# Mutants of a minibinder against adenovirus E1B small T-antigen

The starting design is an 81-residue helical minibinder that sits against the E1B protein, small T-antigen, of human adenovirus B serotype 7. Every structure and binding outcome described here is computed rather than measured.

Target sequence: MEVWAILEDLRQTRLLLENASDGVSGLWRFWFGGDLARLVFRIKQDYREEFEKLLDDIPGLFEALNLGHQAHFKEKVLSVLDFSTPGRTAAAVAFLTFILDKWIRQTHFSKGYVLDFIAAALWRTWKARRMRTILDYWPVQPLGVAGILRHPPTMPAVLQEEQQEDNPRAGLDPPVEE

Starting design: MSEREKKALKRIKIFFDYYYEKAKAGNIKVLSDLEKAKDIILDMLKKEGFSEDFIKLFLKIYEKGMKKIKKLLEEKKKASQ

In silico complex, binder last:
Amino acid sequence: MEVWAILEDLRQTRLLLENASDGVSGLWRFWFGGDLARLVFRIKQDYREEFEKLLDDIPGLFEALNLGHQAHFKEKVLSVLDFSTPGRTAAAVAFLTFILDKWIRQTHFSKGYVLDFIAAALWRTWKARRMRTILDYWPVQPLGVAGILRHPPTMPAVLQEEQQEDNPRAGLDPPVEE
Amino acid sequence: MSEREKKALKRIKIFFDYYYEKAKAGNIKVLSDLEKAKDIILDMLKKEGFSEDFIKLFLKIYEKGMKKIKKLLEEKKKASQ
């Protein structure tokens, strides 16, 4: 699966988060961002209100992060990420890019530090959970663990959501700053 | 032609299809928006290390797309008289 393969590599994880973030222009994302980053960005925009509600339940998150206190982030954000399917994984990445965008606007840390921090957190969390996720995703009893890991499942319907009835061609509209 | 260059040529078609539909729908600012975007895109191509020969080709294709949209807008204006 493309999203899970990207999360195995820290550099590619960082690039995915960066290319889906508000720090990359819509023109740049359209031309150079890649299909997955464009999908993650779209999920971020489509679920903005849901992500706002999730953050409302974590008061003081960014204040704590700005002081270098990570317990809130680990306990309230990382612990609830859902990697059970590629689609839920893409939504988890989108939620972290939403947090990334908000944190950048209210911190004295550099954009590079914030991006490095979120990328490392996502990468470590995926690496800690990836074997259980892969095994639970296979629908048939394995003949052996090696057999399962050699035949990755087909990417689920979340990537196919780009073909929704309400997905107008305007969804490819690059932002043009006037 | 490199794989990056092939991808960029596919994206230019998608880009102009989008703006052509905007022009068909009556958006008269399409040409000015495309002119501003051209300068930004050319700068991005240079920063991404695309060759000068490819950038010249890209610009020719871009200008042809703008001429097609200009012709559409002129035809729509004449038909509304």

The binder covers a hydrophobic helical patch formed by target L27, W28, F30, W31 and F32. On binder helix 1, R11, I12, I14 and F15 gather around target F30 and W31, with R11 hydrogen-bonding to the F30 backbone, while Y18 reaches target R169 and P174. Binder helix 2 contributes I40, I41, M44, L45 and E48, the last hydrogen-bonded to target W28. Binder F50, in a loop, meets target F32, and F58, on helix 3, meets target W31.

Each mutant is made from and compared with the template, the best design up to that point. Mutations always refer to the binder.

## Y18->E

With Y18->E on helix 1, the mutant is expected to be a weaker binder. The tyrosine lies against target R169 and P174, whereas the glutamate only grazes target F30. The binder shifts, and its L45 leaves target F32. An aromatic ring probably suits the proline surface better than a carboxylate does.

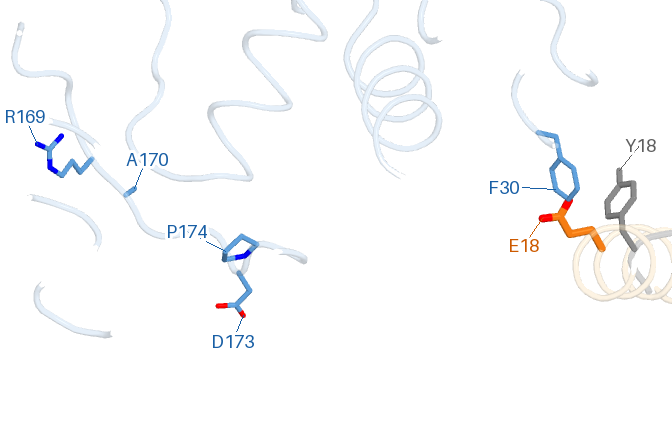
Y18->E, with the old side chain gray, the new one orange, and target residues including F30, R169 and P174 blue. Dashes in these pictures mark polar contacts in a single prediction; a bond that most other predictions lack is treated as absent in the text.

## Y18->K and F58->L

Combining Y18->K with F58->L gives a poorer predicted binder. In a shifted pose, the lysine touches target L172 and P174 and hydrogen-bonds to the L172 backbone, and the leucine still reaches target W31. Binder R11 trades its bond to the target F30 backbone for a salt bridge with target D35. Two aromatic rings go at once, so neither mutation can be blamed alone.

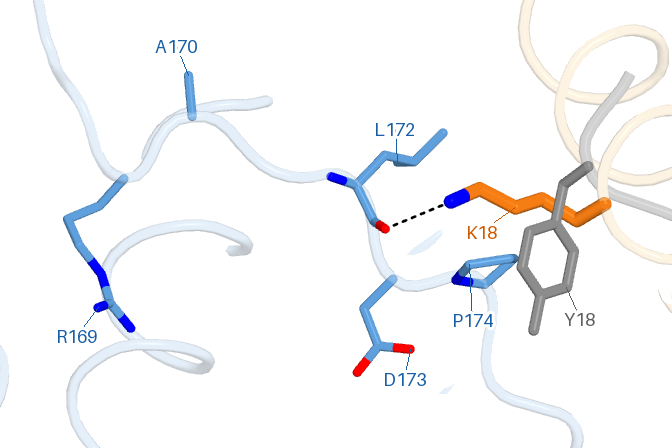
Y18->K beside target R169, L172 and P174.

## Y18->A and E48->N

The mutant carrying Y18->A and E48->N is expected to bind more weakly. Alanine keeps contact with target P174 but not R169, and asparagine touches target W28 without the hydrogen bond or the contact with target F32. The repositioned binder forms salt bridges from K7 and K10 to target E165 and D166, which apparently do not make up the loss.

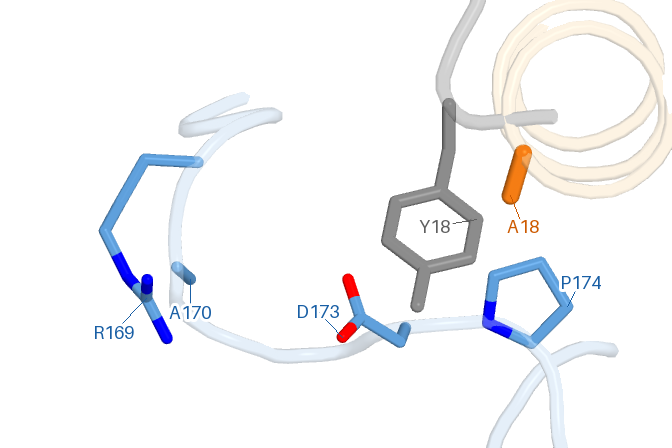
Y18->A near target R169, D173 and P174.

## I14->Y

I14->Y, on helix 1, makes a far poorer predicted binder. The isoleucine rests on target F30, but the mutant cannot be placed on the target reliably. The larger ring may not fit, although no dependable contacts are available to confirm this.

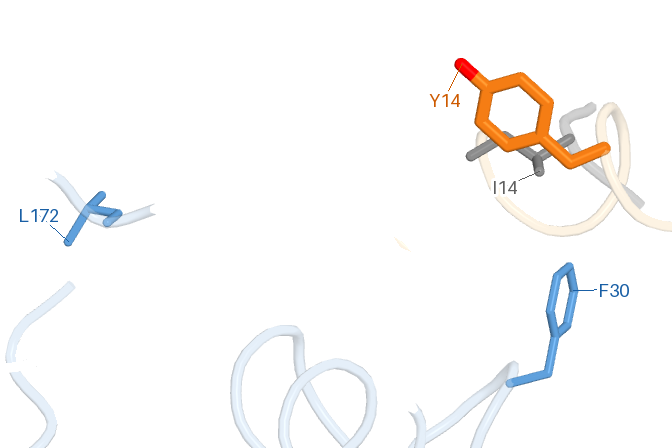
I14->Y with target F30 and L172.

## I12->K and A37->Q

Together, I12->K and A37->Q yield a better predicted binder, which becomes the template. On helix 1, lysine keeps the isoleucine's contact with target W31, plausibly through its aliphatic stem. On helix 2, glutamine lies against target L27, which alanine hardly reaches. As the pose adjusts, binder A8 and F54 meet target F32, while binder M44 and E48 leave it. Fuller coverage at position 37 may help, but the two effects are not separated.

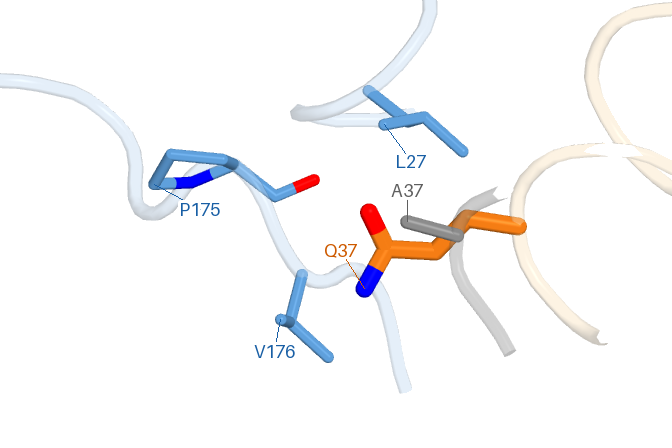
A37->Q beside target L27, P175 and V176.

## Q37->E and E48->K

Predicted binding is essentially unchanged by Q37->E with E48->K, and neither is kept. These helix 2 positions still touch target L27 and W28, respectively, suggesting that those contacts depend more on side-chain stems than on charge. New polar contacts, including a salt bridge from binder R11 to target D35, bring no net gain.

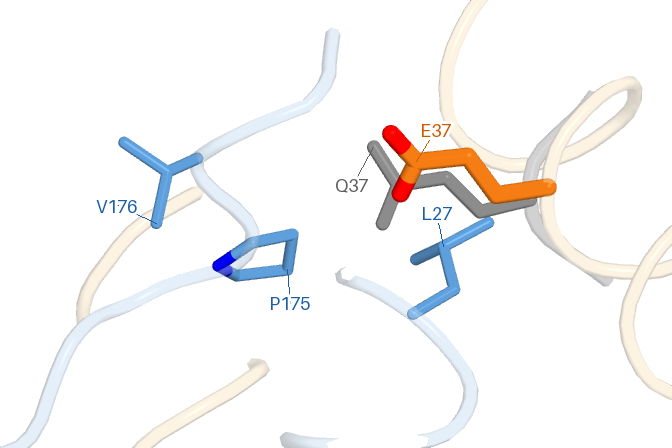
Q37->E beside target L27, P175 and V176.

## R11->K

The R11->K mutant is expected to be a weaker binder. Like arginine, lysine hydrogen-bonds to the target F30 backbone and touches target F30 and W31. It adds a salt bridge to target D35, but stops packing against target R38 while remaining near its positive charge. Binder K12 also loses target W31. Arginine's broad guanidinium group seems to offer something that charge alone does not.

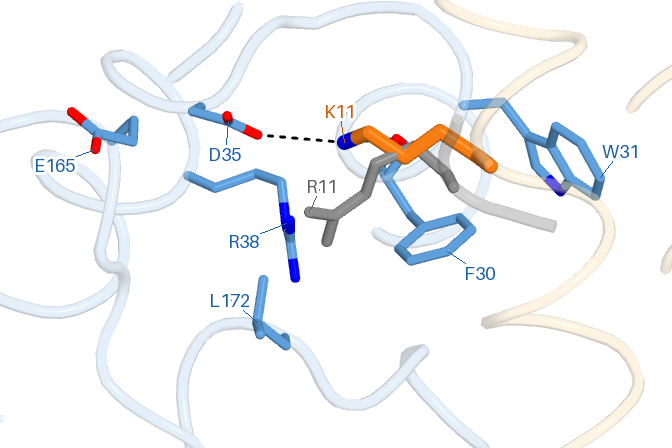
R11->K among target F30, W31, D35 and R38.

## R11->I

A much poorer predicted binder results from R11->I. No trustworthy arrangement of the complex emerges. A short, branched hydrocarbon side chain cannot replace arginine's hydrogen bond to the target F30 backbone, which may account for part of the loss.

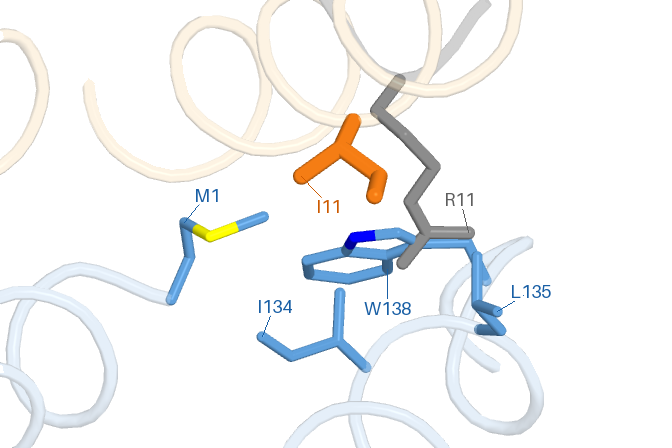
R11->I, with the old binder overlaid on the new pose, near target M1, I134, L135 and W138.

## A8->I

With A8->I on helix 1, the design is expected to be a stronger binder, and the mutation is carried forward. Alanine touches only target F32, whereas isoleucine spans target W31 and F32, probably burying more of both rings. Binder M44 regains target L27 and F32, and binder E48 hydrogen-bonds to target W28 again.

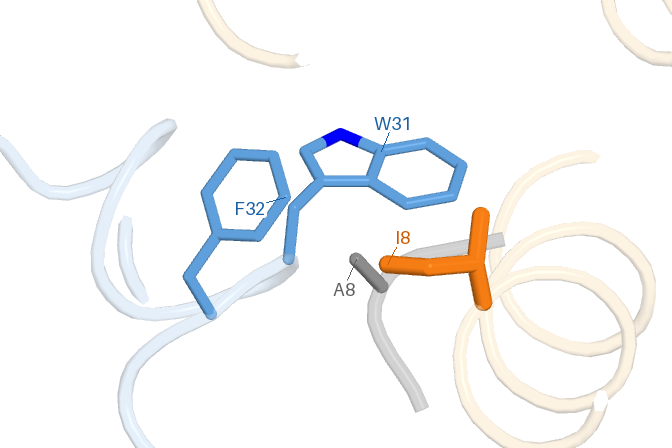
A8->I next to target W31 and F32.

## D33->I

D33->I, on helix 2, gives a comparable predicted binder, so the template stands. Neither side chain makes a lasting contact with the target, leaving the added hydrophobic surface nothing obvious to cover. Binder R11 gains hydrogen bonds to the backbone of target Q164 and E165 without evident benefit.

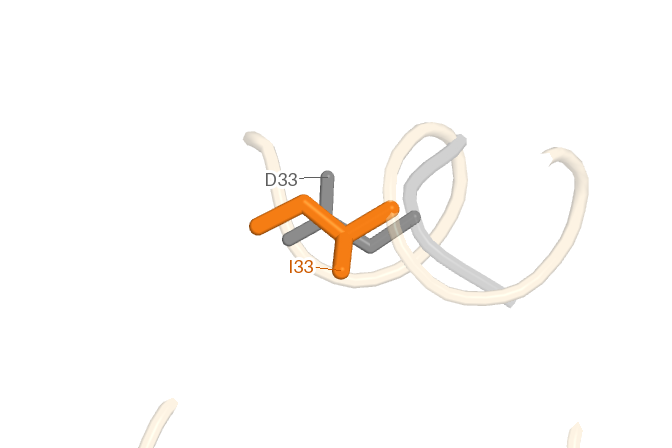
D33->I, with no target residue close enough to draw.

## E48->K

On its own, E48->K produces a poorer predicted binder. Lysine still lies against target W28 and F32, but cannot accept a hydrogen bond from the tryptophan as glutamate does. Binder I40 also loses target L27. The missing bond may explain the contrast with the neutral Q37->E and E48->K pair, whose template already lacks it.

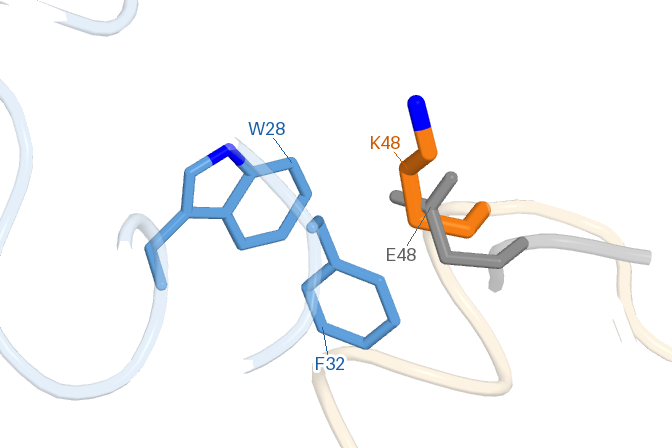
E48->K beside target W28 and F32.

## I41->L

The I41->L mutant is expected to be a slightly stronger binder and becomes the template. From helix 2, isoleucine touches target L27 and W31; leucine, which branches farther from the backbone, also reaches target W28. The pose shifts, bringing binder F15, F16 and L45 onto target L27, W31 and W28, respectively. Binder M44 loses target L27 and F32, and binder E48 loses its hydrogen bond, a trade that may explain the small margin.

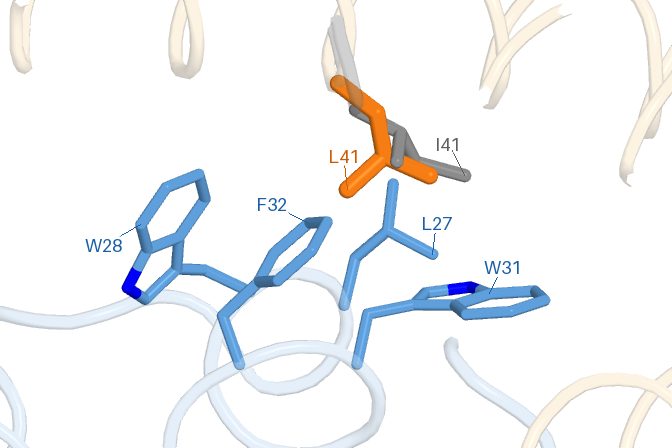
I41->L, with the old binder overlaid on the new pose, among target L27, W28, W31 and F32.

## Q37->F

Q37->F leaves predicted binding about the same and is not adopted. Phenylalanine keeps the glutamine's contact with target L27 and adds target E177. In the altered pose, binder E48 recovers its hydrogen bond, but binder F16 and L45 lose target W31 and W28, respectively. These changes appear to cancel.

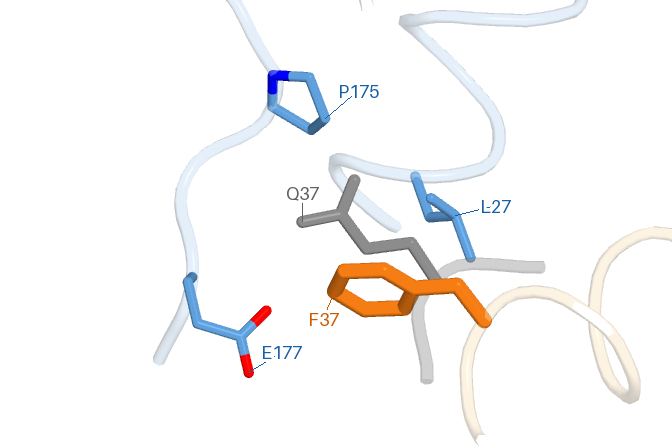
Q37->F near target L27, P175 and E177.

## D33->I with L41 in the template

In this template, D33->I is expected to give a weaker binder. The aspartate now sits near the like charge of target E177, while isoleucine merely brushes target E178. Relieving repulsion should help, so the local contacts do not explain the result. The cost may lie in an accompanying shift that takes binder K12 and F16 off target W31, and binder L45 off target W28.

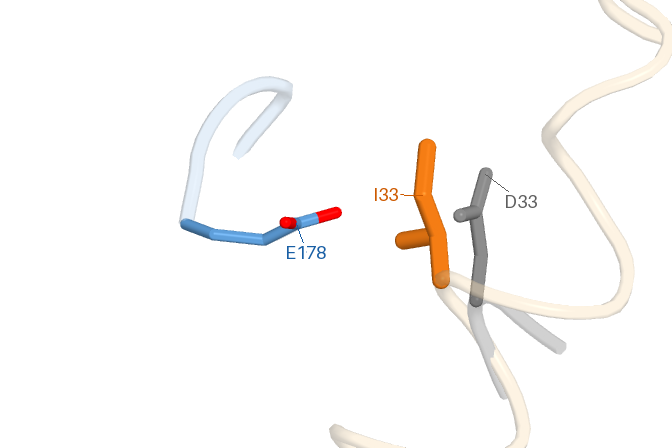
D33->I near target E178.

## R11->K and E48->N

Pairing R11->K with E48->N makes a poorer predicted binder. Lysine again keeps the bond to the target F30 backbone and pairs with target D35, but gives up packing against target R38. Asparagine preserves the contact with target W28. The pose moves, and binder K12 leaves target W31. The pattern resembles R11->K alone, though E48->N may contribute.

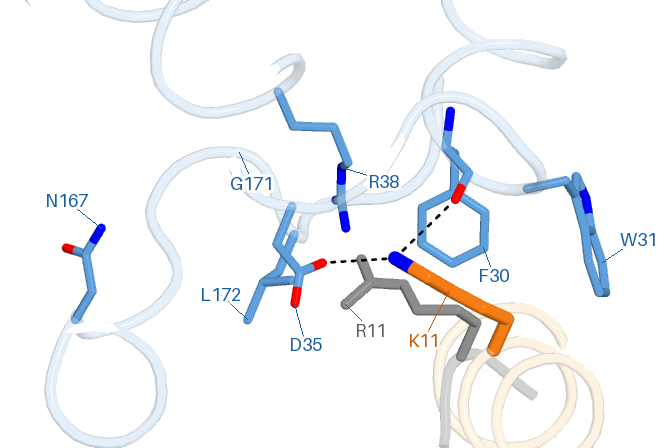
R11->K among target F30, W31, D35, R38 and L172.

## F58->L

The single mutant F58->L is expected to be a weaker binder. Phenylalanine reaches from helix 3 to target W31 and F32, whereas leucine holds no consistent target contact. The binder moves, and its K12 and F16 lose target W31. Leucine does reach that tryptophan when paired with Y18->K, so the larger ring probably offers fuller, more dependable coverage.

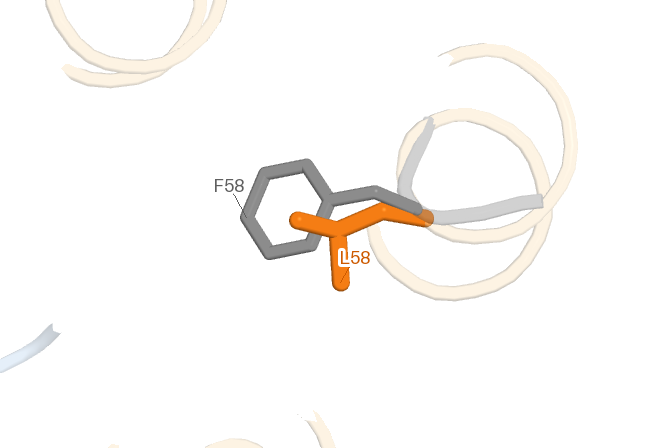
F58->L, with the old binder overlaid on the new pose and no target residue close enough to draw.

## R11->V

R11->V yields a far poorer predicted binder. Valine touches only target W31, losing the backbone hydrogen bond and the packing against target F30 and R38. In the displaced pose, binder F15 leaves target L27 and F30. Taken with the lysine and isoleucine mutants, this suggests that the position needs both length and a hydrogen-bond donor.

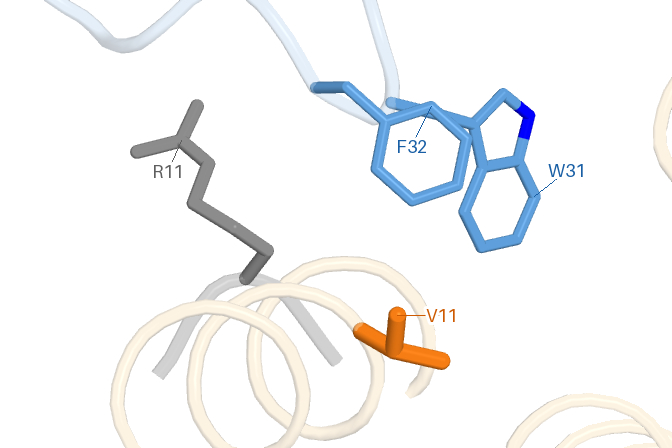
R11->V, with the old binder overlaid on the new pose, beside target W31 and F32.

## The design with A8->I, I12->K, A37->Q and I41->L

The best design of the series carries A8->I, I12->K, A37->Q and I41->L. It is expected to be a far stronger binder than the starting design, and its interface is modelled with confidence.

Final design: MSEREKKILKRKKIFFDYYYEKAKAGNIKVLSDLEKQKDILLDMLKKEGFSEDFIKLFLKIYEKGMKKIKKLLEEKKKASQ

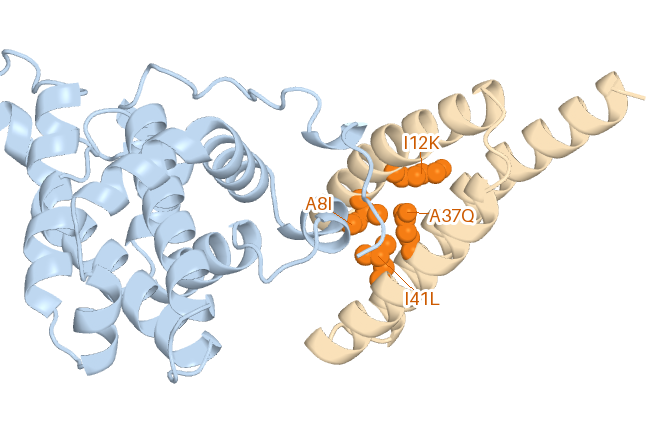
The whole final complex, with the target pale blue, the binder pale orange, and side chains that differ from the start as orange spheres.

## What the predictions favor

The predictions favor close hydrophobic coverage of target L27, W28, F30, W31 and F32. On the binder, this means isoleucine rather than alanine at position 8, phenylalanine rather than leucine at 58 and, by a small margin, leucine at 41. Binder F15, I40, M44 and L45 also line the patch but are not varied.

On binder helix 1, the preferred residues are arginine at 11, bonded to the target F30 backbone, isoleucine at 14 against the same residue, and tyrosine at 18 beside target P174. Binder K12 and Q37 are favored as a pair, and position 37 appears to tolerate other side chains long enough to reach target L27. Glutamate is the safer choice at binder position 48, where it can accept a hydrogen bond from target W28.

The mutations most strongly disfavored are short, branched hydrophobic residues at 11 and tyrosine at 14. Extra hydrophobic bulk at 33 or 37 brings no predicted gain, and new salt bridges around the edge do not appear to compensate for disturbing the packing on this aromatic patch.